# Design review: a minibinder against bacterial DNA-deoxyinosine glycosylase

The surface covered on the target, a bacterial DNA-deoxyinosine glycosylase, comprised a helical stretch, a neighbouring strand and nearby loops, with a mixture of aromatic, polar and charged side chains. Every structure and binding effect described here was predicted by computation, and none was measured.

Target sequence: MPPISTPAAKVLILGSIPGQKSLEEQCYYAHPRNGFWPIMAQLLGGNPREYREMVTVMQTNRVGIWDVIKSCERSGSLDSAIDNNSIKVNNFDKFFRDHPFLKAVFFNGRKAEQEYFRFVEQTIFQKVEKLHYQRLPSTSPAMATMGLAEKVEHWRIILKFL

The starting minibinder had 67 residues and could not be placed reliably on the target.

Starting sequence: MKITVSARLTKPDERPRPVRVRTDDGEFEGYLRVFERDGELMAALYISSDSPPPVKFIVPASSLRVR

Here is the predicted structure of the unmutated complex.
């Protein structure tokens, strides 16, 4: 999926790979129980049930959205069966050149963080020395051990970089 | 601050390695890449934490302790 961003973006939020619902609807975090849009609306304003409004809110507040993985192959349905040689990551070298005002990259969950440092940050790390990296608790409904209000408090850190 | 890593630091890496990191605040997961800059071995270290903000360092590799 193409990123949601403008050249003015100061913060980038990365997921691992788009969910099935997101691919079907061509909308980031489209699963109705995903906490992402409720969290962003609480931090930045807007109606979390109105996707186009929230995209405008993100862009106006200089927040970009993307994923680490562009495409991959896997045997069966298990994440542990993913062929690491089949993983194709998005072109972050080009993205960082096109977004010169970026100050921070936040990972939506542990998997996005691991994939970024495994497949993306081979040479970029030394070129973007001032870029802040931080993992945040996943907005996926599968992350049920933390309620929405507690997730908002962790996600509030993104405002320090805007 | 004294930082100890579970990795050998004697030659450059092509890509970041997962490592265990010990600081005064405890033990953490991290990602480490050793690289050469101006004839010196440097270490890029990212310490992953949910609670306090993670810390990213670029330091001489010799400044890290190894266990």

Each variant was compared with its parent sequence, the best design up to that point. Mutations always refer to the binder, and target residues are identified as such.

## 1. P18I and D50N

With P18I in the first strand and D50N in a loop, the modelled interface improved greatly, and this variant became the parent sequence. A defined pose emerged, with I18 against target Q114 and N50 hydrogen-bonded to target Q134. Isoleucine generally suits a strand better than proline, and asparagine removed a charge, but their contributions were not separated.

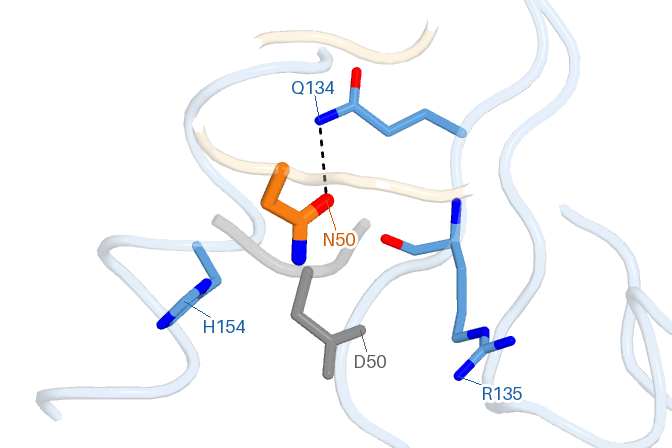
D50N, with the old side chain in gray, the new one in orange, and target Q134, R135 and H154 in blue. In every panel, a dashed line is a polar contact in that particular model; the text counts only contacts that most of the models share.

## 2. R15Q, I18V and Y31L

The variant carrying R15Q, I18V and Y31L ranked far lower and had no reliable placement. In the parent sequence, Y31 on the second strand had hydrogen-bonded to target E113 and rested against target E113, Q114 and F117. I18 had also met target Q114, while loop residue R15 only grazed the surface. Losing the tyrosine was a plausible cause, though not an isolated one.

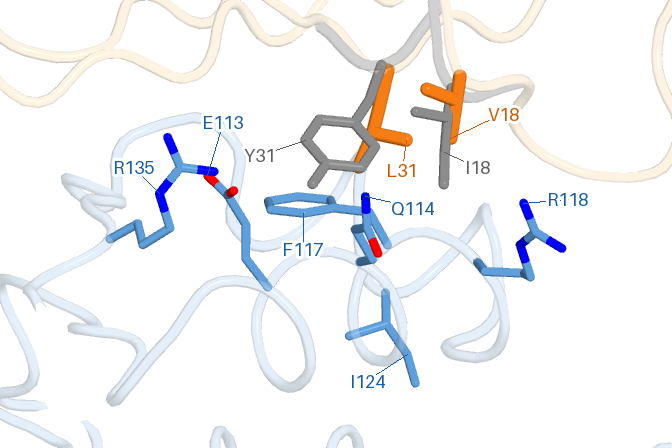
Y31L and I18V beside target E113, Q114, F117 and R118.

## 3. Y31L and P54H

Pairing Y31L with P54H made the modelled interface deteriorate sharply, leaving no dependable pose. Leucine lacked the ring and hydroxyl of Y31, and histidine replaced a loop proline that had lain against target H132 and Q134. This added to the suspicion on Y31L without clearing P54H.

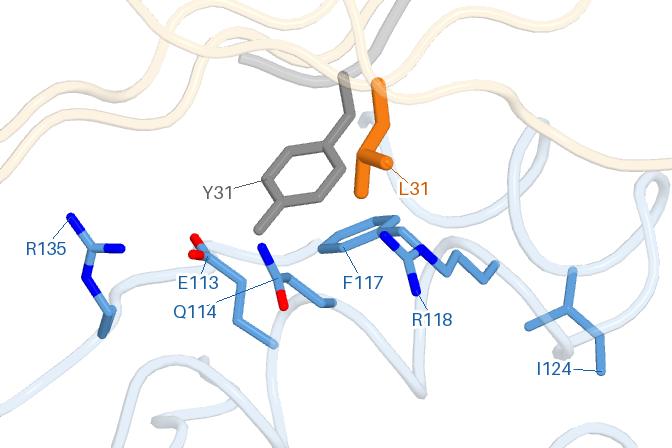
Y31L near target E113, Q114 and F117.

## 4. R15Y and S48R

R15Y with S48R ranked much lower, and the binder's position became uncertain. S48, on the third strand, had formed a hydrogen bond with target E113. Although arginine could complement that glutamate, it may have been too bulky here; R15Y could also have contributed.

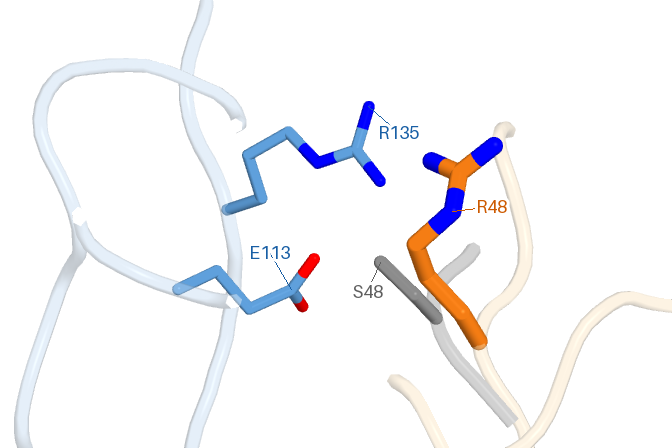
S48R with target E113 and R135.

## 5. F57L

F57L, on the fourth strand, improved the modelled interface and was carried forward. F57 had only brushed target F125, and leucine made no persistent contact, so the benefit was probably indirect. Elsewhere, Y46 gained packing against target F125, A44 moved from target F125 to I124, and R33 formed a hydrogen bond with target Q126.

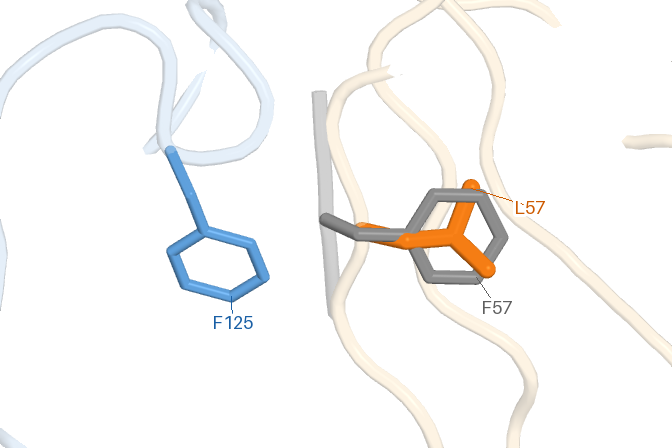
F57L alongside target F125.

## 6. P52E

The loop mutation P52E ranked lower and was not retained at this stage. Proline had made no lasting contact, and glutamate scarcely reached target Q134. K56 lost its hydrogen bond to the backbone of target L131, suggesting a disturbance further along the binder.

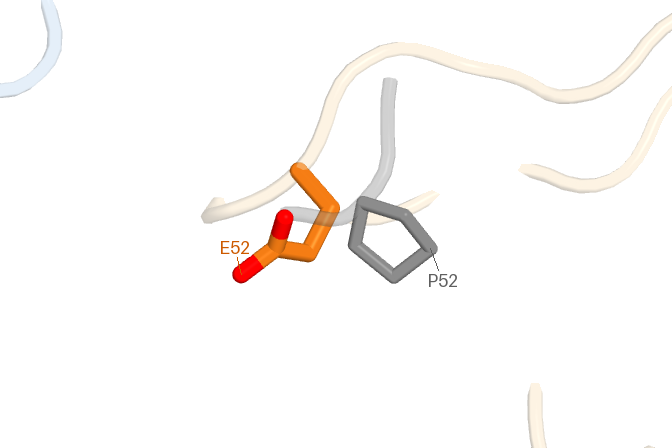
P52E, with no target residue close enough to be drawn.

## 7. S51F, P52E and P54I

Together, S51F, P52E and P54I ranked higher, and all three entered the parent sequence. The pose shifted. Where S51 had made no stable contact, F51 lay against target R135, L136, P137 and H154, with its backbone hydrogen-bonded to target Q134.

Position 54 exchanged packing on target H132 and Q134 for target E113, F117 and Y133. It also formed a backbone-to-backbone hydrogen bond with that tyrosine, perhaps helped by the amide hydrogen that proline lacks. These contacts plausibly outweighed losses at target I124 and Q126, but no single mutation could be credited.

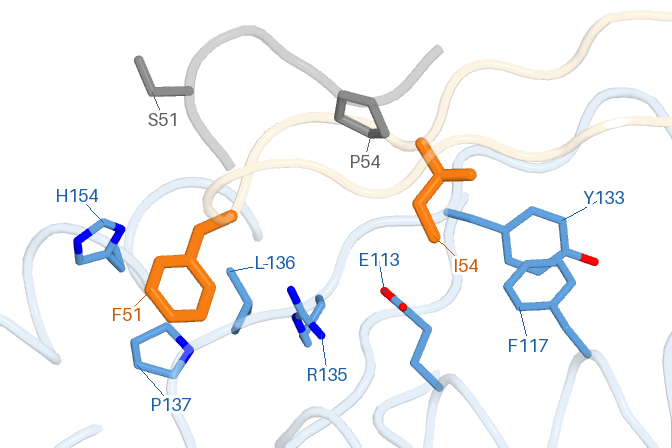
P54I and S51F among target E113, F117, Y133, L136, P137 and H154.

## 8. F51Y

F51Y left the ranking essentially unchanged, so phenylalanine stayed. Tyrosine reproduced the packing and the backbone hydrogen bond to target Q134. The site apparently accepted either ring and gained nothing from the hydroxyl.

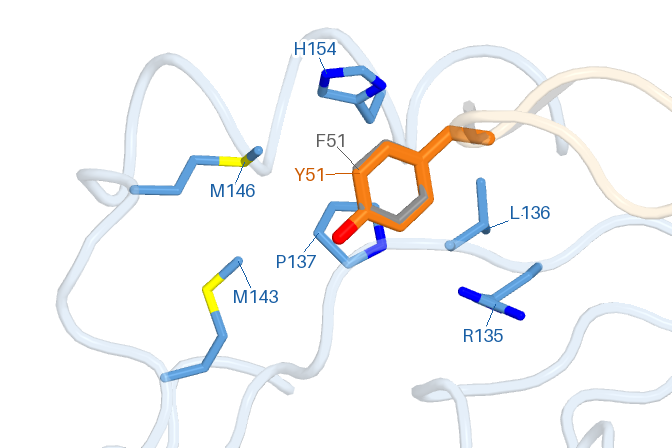
F51Y near target R135, L136, P137 and H154.

## 9. F51G and K56E

The modelled interface deteriorated severely with F51G and K56E, and no trustworthy pose remained. Glycine removed the ring beside target L136 and P137 and probably loosened the loop. K56E reversed a fourth-strand charge that had lightly touched target F125 and E129, possibly creating repulsion with the latter. Either mutation could have been responsible.

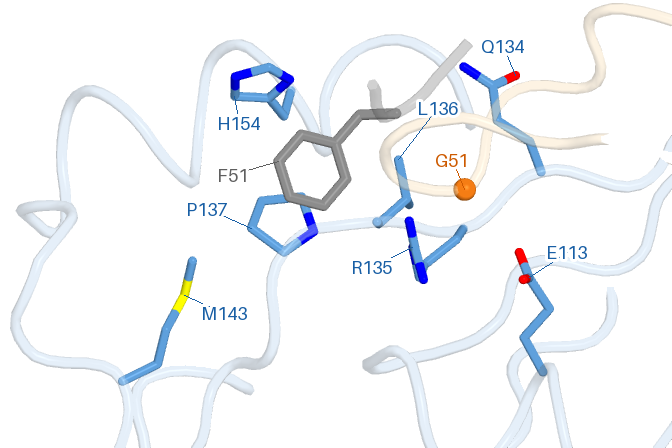
F51G laid onto the parent sequence's pose, near target Q134, L136, P137 and H154.

## 10. R15Y and R33K

R15Y and R33K ranked about level with the parent sequence and were not kept. Neither residue at position 15 engaged the target consistently, and lysine gave up only the glancing contact of second-strand R33 with target Q122. A new hydrogen bond from the N50 backbone to target R135 brought no evident advantage.

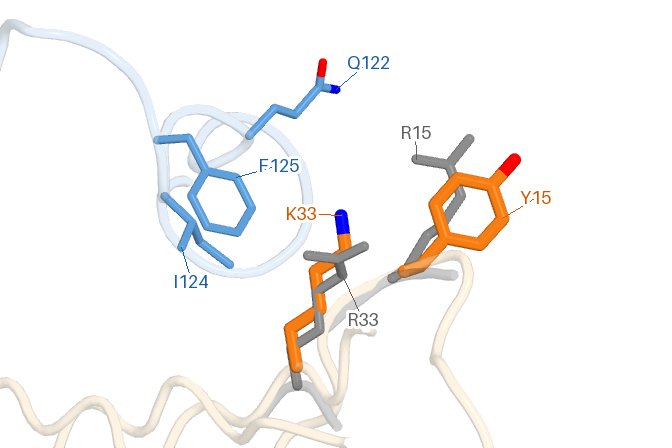
R33K and R15Y with target Q122, I124 and F125.

## 11. Y46E and F51L

Combining Y46E with F51L sent the variant far down the ranking, without a credible pose. Y46, on the third strand, had nestled against target F117, F125 and Y133, an aromatic patch likely to disfavor a carboxylate. Leucine removed the ring at position 51 at the same time, so the damage could not be apportioned.

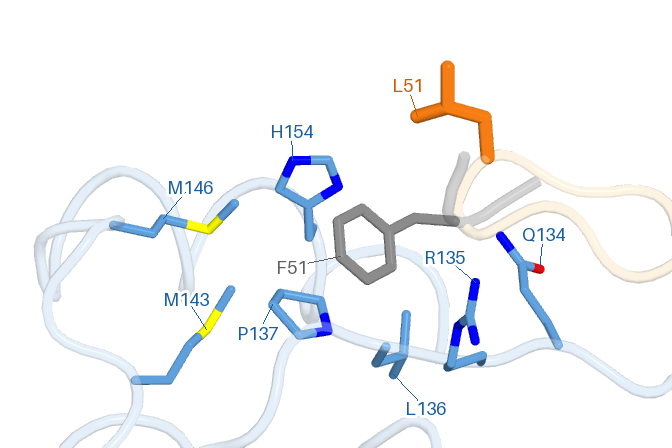
F51L laid onto the parent sequence's pose, beside target L136, P137, M146 and H154.

## 12. P16A

P16A improved the modelled interface substantially and joined the parent sequence. The loop proline had leaned on target F117, whereas alanine only skimmed target F117 and R118. The gains lay elsewhere: R15 packed against target R118, R33 formed a salt bridge with target E121, and F35 met target F125, although F51 lost its packing with target R135. Removing proline may have let the surrounding residues settle more favorably.

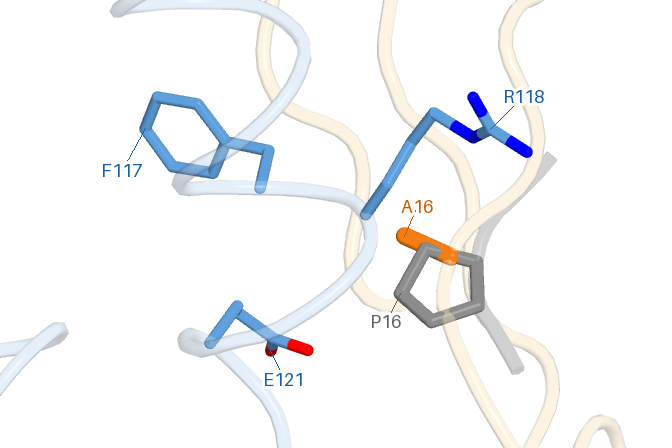
P16A near target F117, R118 and E121.

## 13. R15E and I54M

A much lower ranking followed R15E and I54M. Methionine preserved the contacts of I54, but E15 hardly reached target R118, where arginine had packed against both target R118 and F119. R33 and Y46 lost their polar links to target E121, and F35 left target F125. This pattern pointed toward the charge reversal, without excluding an effect of methionine.

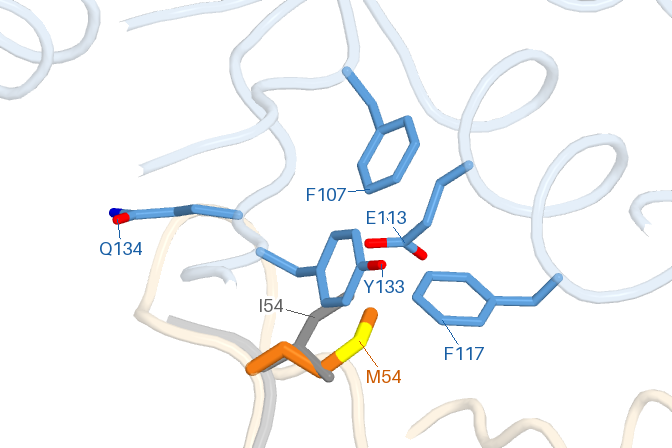
I54M among target F107, E113, F117 and Y133.

## 14. R33L and F51T

With R33L and F51T, the modelled interface deteriorated markedly. Leucine packed against target Q122 and F125 but could not keep the salt bridge to target E121. Threonine retained the backbone bond to target Q134 and hydrogen-bonded to target H154, yet no longer covered target P137 or M146. A new salt bridge from E29 to target R135 evidently did not compensate.

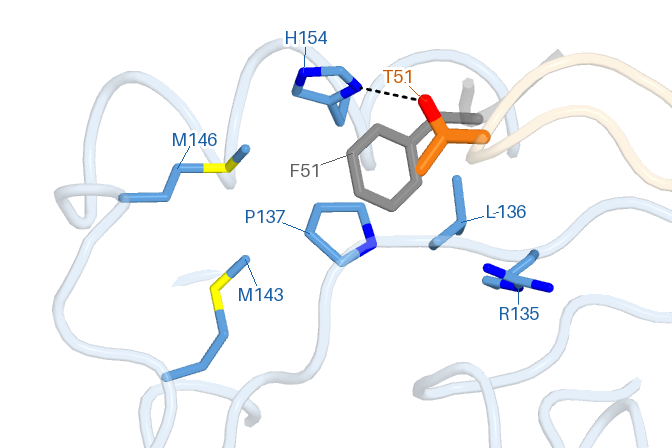
F51T with target R135, L136, P137, M146 and H154.

## 15. A44L and Y46K

The third-strand pair A44L and Y46K ranked far below the parent sequence. Despite its size, leucine lost alanine's contact with target F125. Lysine still met target F117 but lacked tyrosine's packing with target E121 and V128 and its hydrogen bond to that glutamate. The R33 salt bridge also vanished, and R20 approached the like-charged target R110, suggesting a broadly poorer fit.

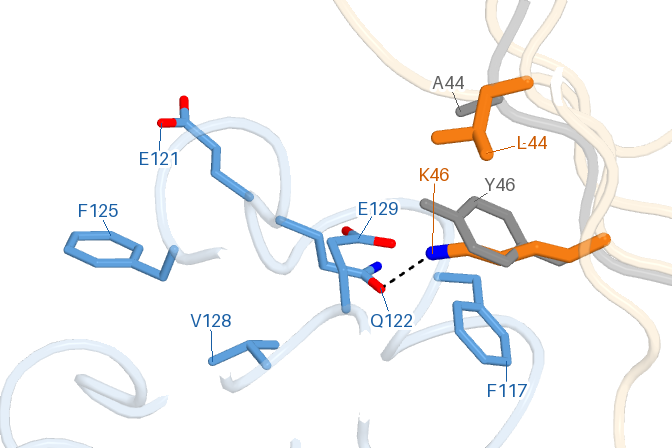
Y46K and A44L beside target F117, E121, F125 and V128.

## 16. A16G and F35Q

A16G with F35Q ranked lower. Glycine gained a main-chain hydrogen bond with target R118, while position 35, on the second strand, moved from target F125 to I124. Other contacts formed, but R15 lost its packing with target R118 and Y46 its hydrogen bond to target E121. Greater loop flexibility or lost aromatic packing may have tipped the balance.

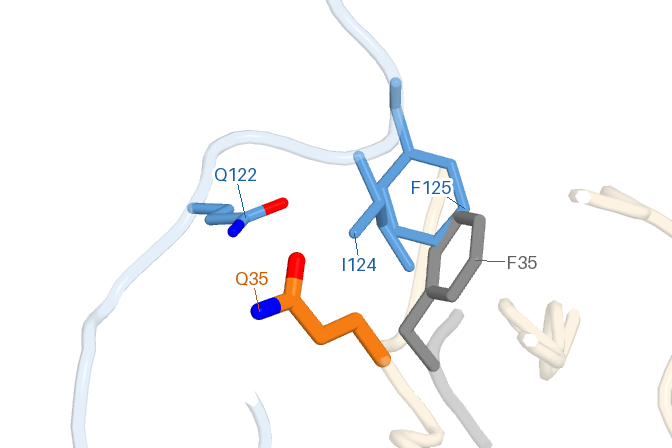
F35Q near target Q122, I124 and F125.

## 17. I18N and R33H

I18N and R33H caused a large deterioration in the modelled interface. Asparagine kept only a faint contact with target R118, where isoleucine had rested against target Q114 and R118. Histidine stayed against target Q122 but, being shorter and mostly neutral, was ill suited to replace the lost salt bridge to target E121. Both losses may have mattered.

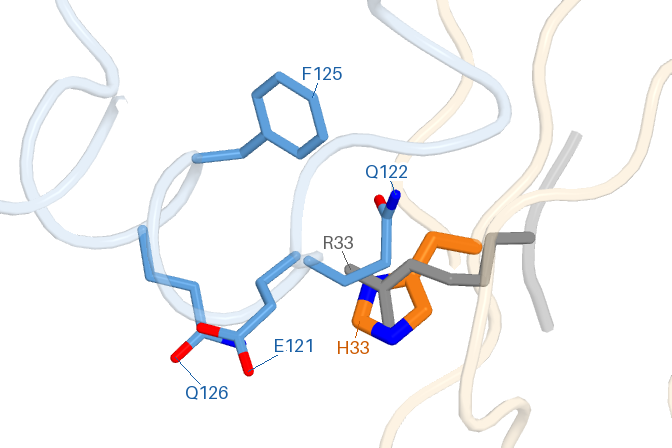
R33H with target E121, Q122, F125 and Q126.

## The resulting design

Variant 12 was the best overall, carrying P16A, P18I, D50N, S51F, P52E, P54I and F57L. It ranked far above the start, and its interface was predicted with confidence.

Final sequence: MKITVSARLTKPDERARIVRVRTDDGEFEGYLRVFERDGELMAALYISSNFEPIVKLIVPASSLRVR

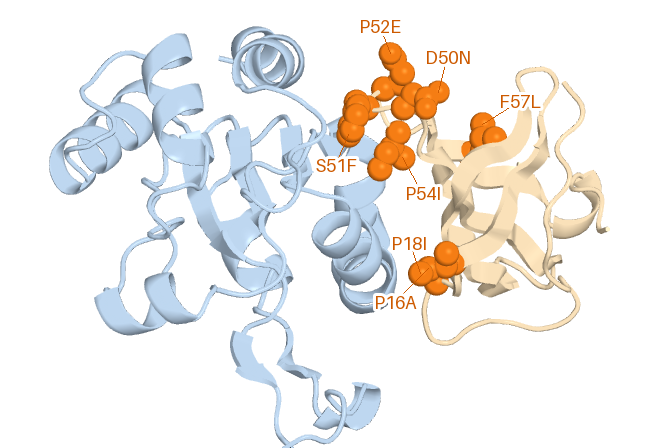
The whole final complex, with the target in pale blue, the binder in pale orange and side chains that differ from the start as orange spheres.

## What the predictions favored

Over the target's helical surface, the predictions favored tyrosines that both packed and hydrogen-bonded: Y31 and Y46 each met target F117, while bonding to target E113 and E121 respectively. Nonpolar F35, A44 and I58 gathered at target F125, and I18 covered target Q114 and R118. Small, polar S48 bonded to target E113. Among charged residues, R33 paired with target E121, E29 paired with target R110, and R15 lay against target R118 and F119.

Along the target's strand and loops, the preferred arrangement had phenylalanine or tyrosine at position 51, hydrophobic I54 joined backbone to backbone with target Y133, and K56 bonded to the backbone of target V128, E129 and L131. Alanine at 16 and leucine at 57 each helped alone, apparently indirectly.

The predictions disfavored variants that removed the rings at 31, 35, 46 or 51, enlarged 44 or 48, made 18 polar, reversed the charge at 15 or 56, or broke the R33 salt bridge. Those warnings all came from combined mutations and remained inferences about individual positions. P52E ranked lower on its own, so its presence in the final design was no evidence of benefit.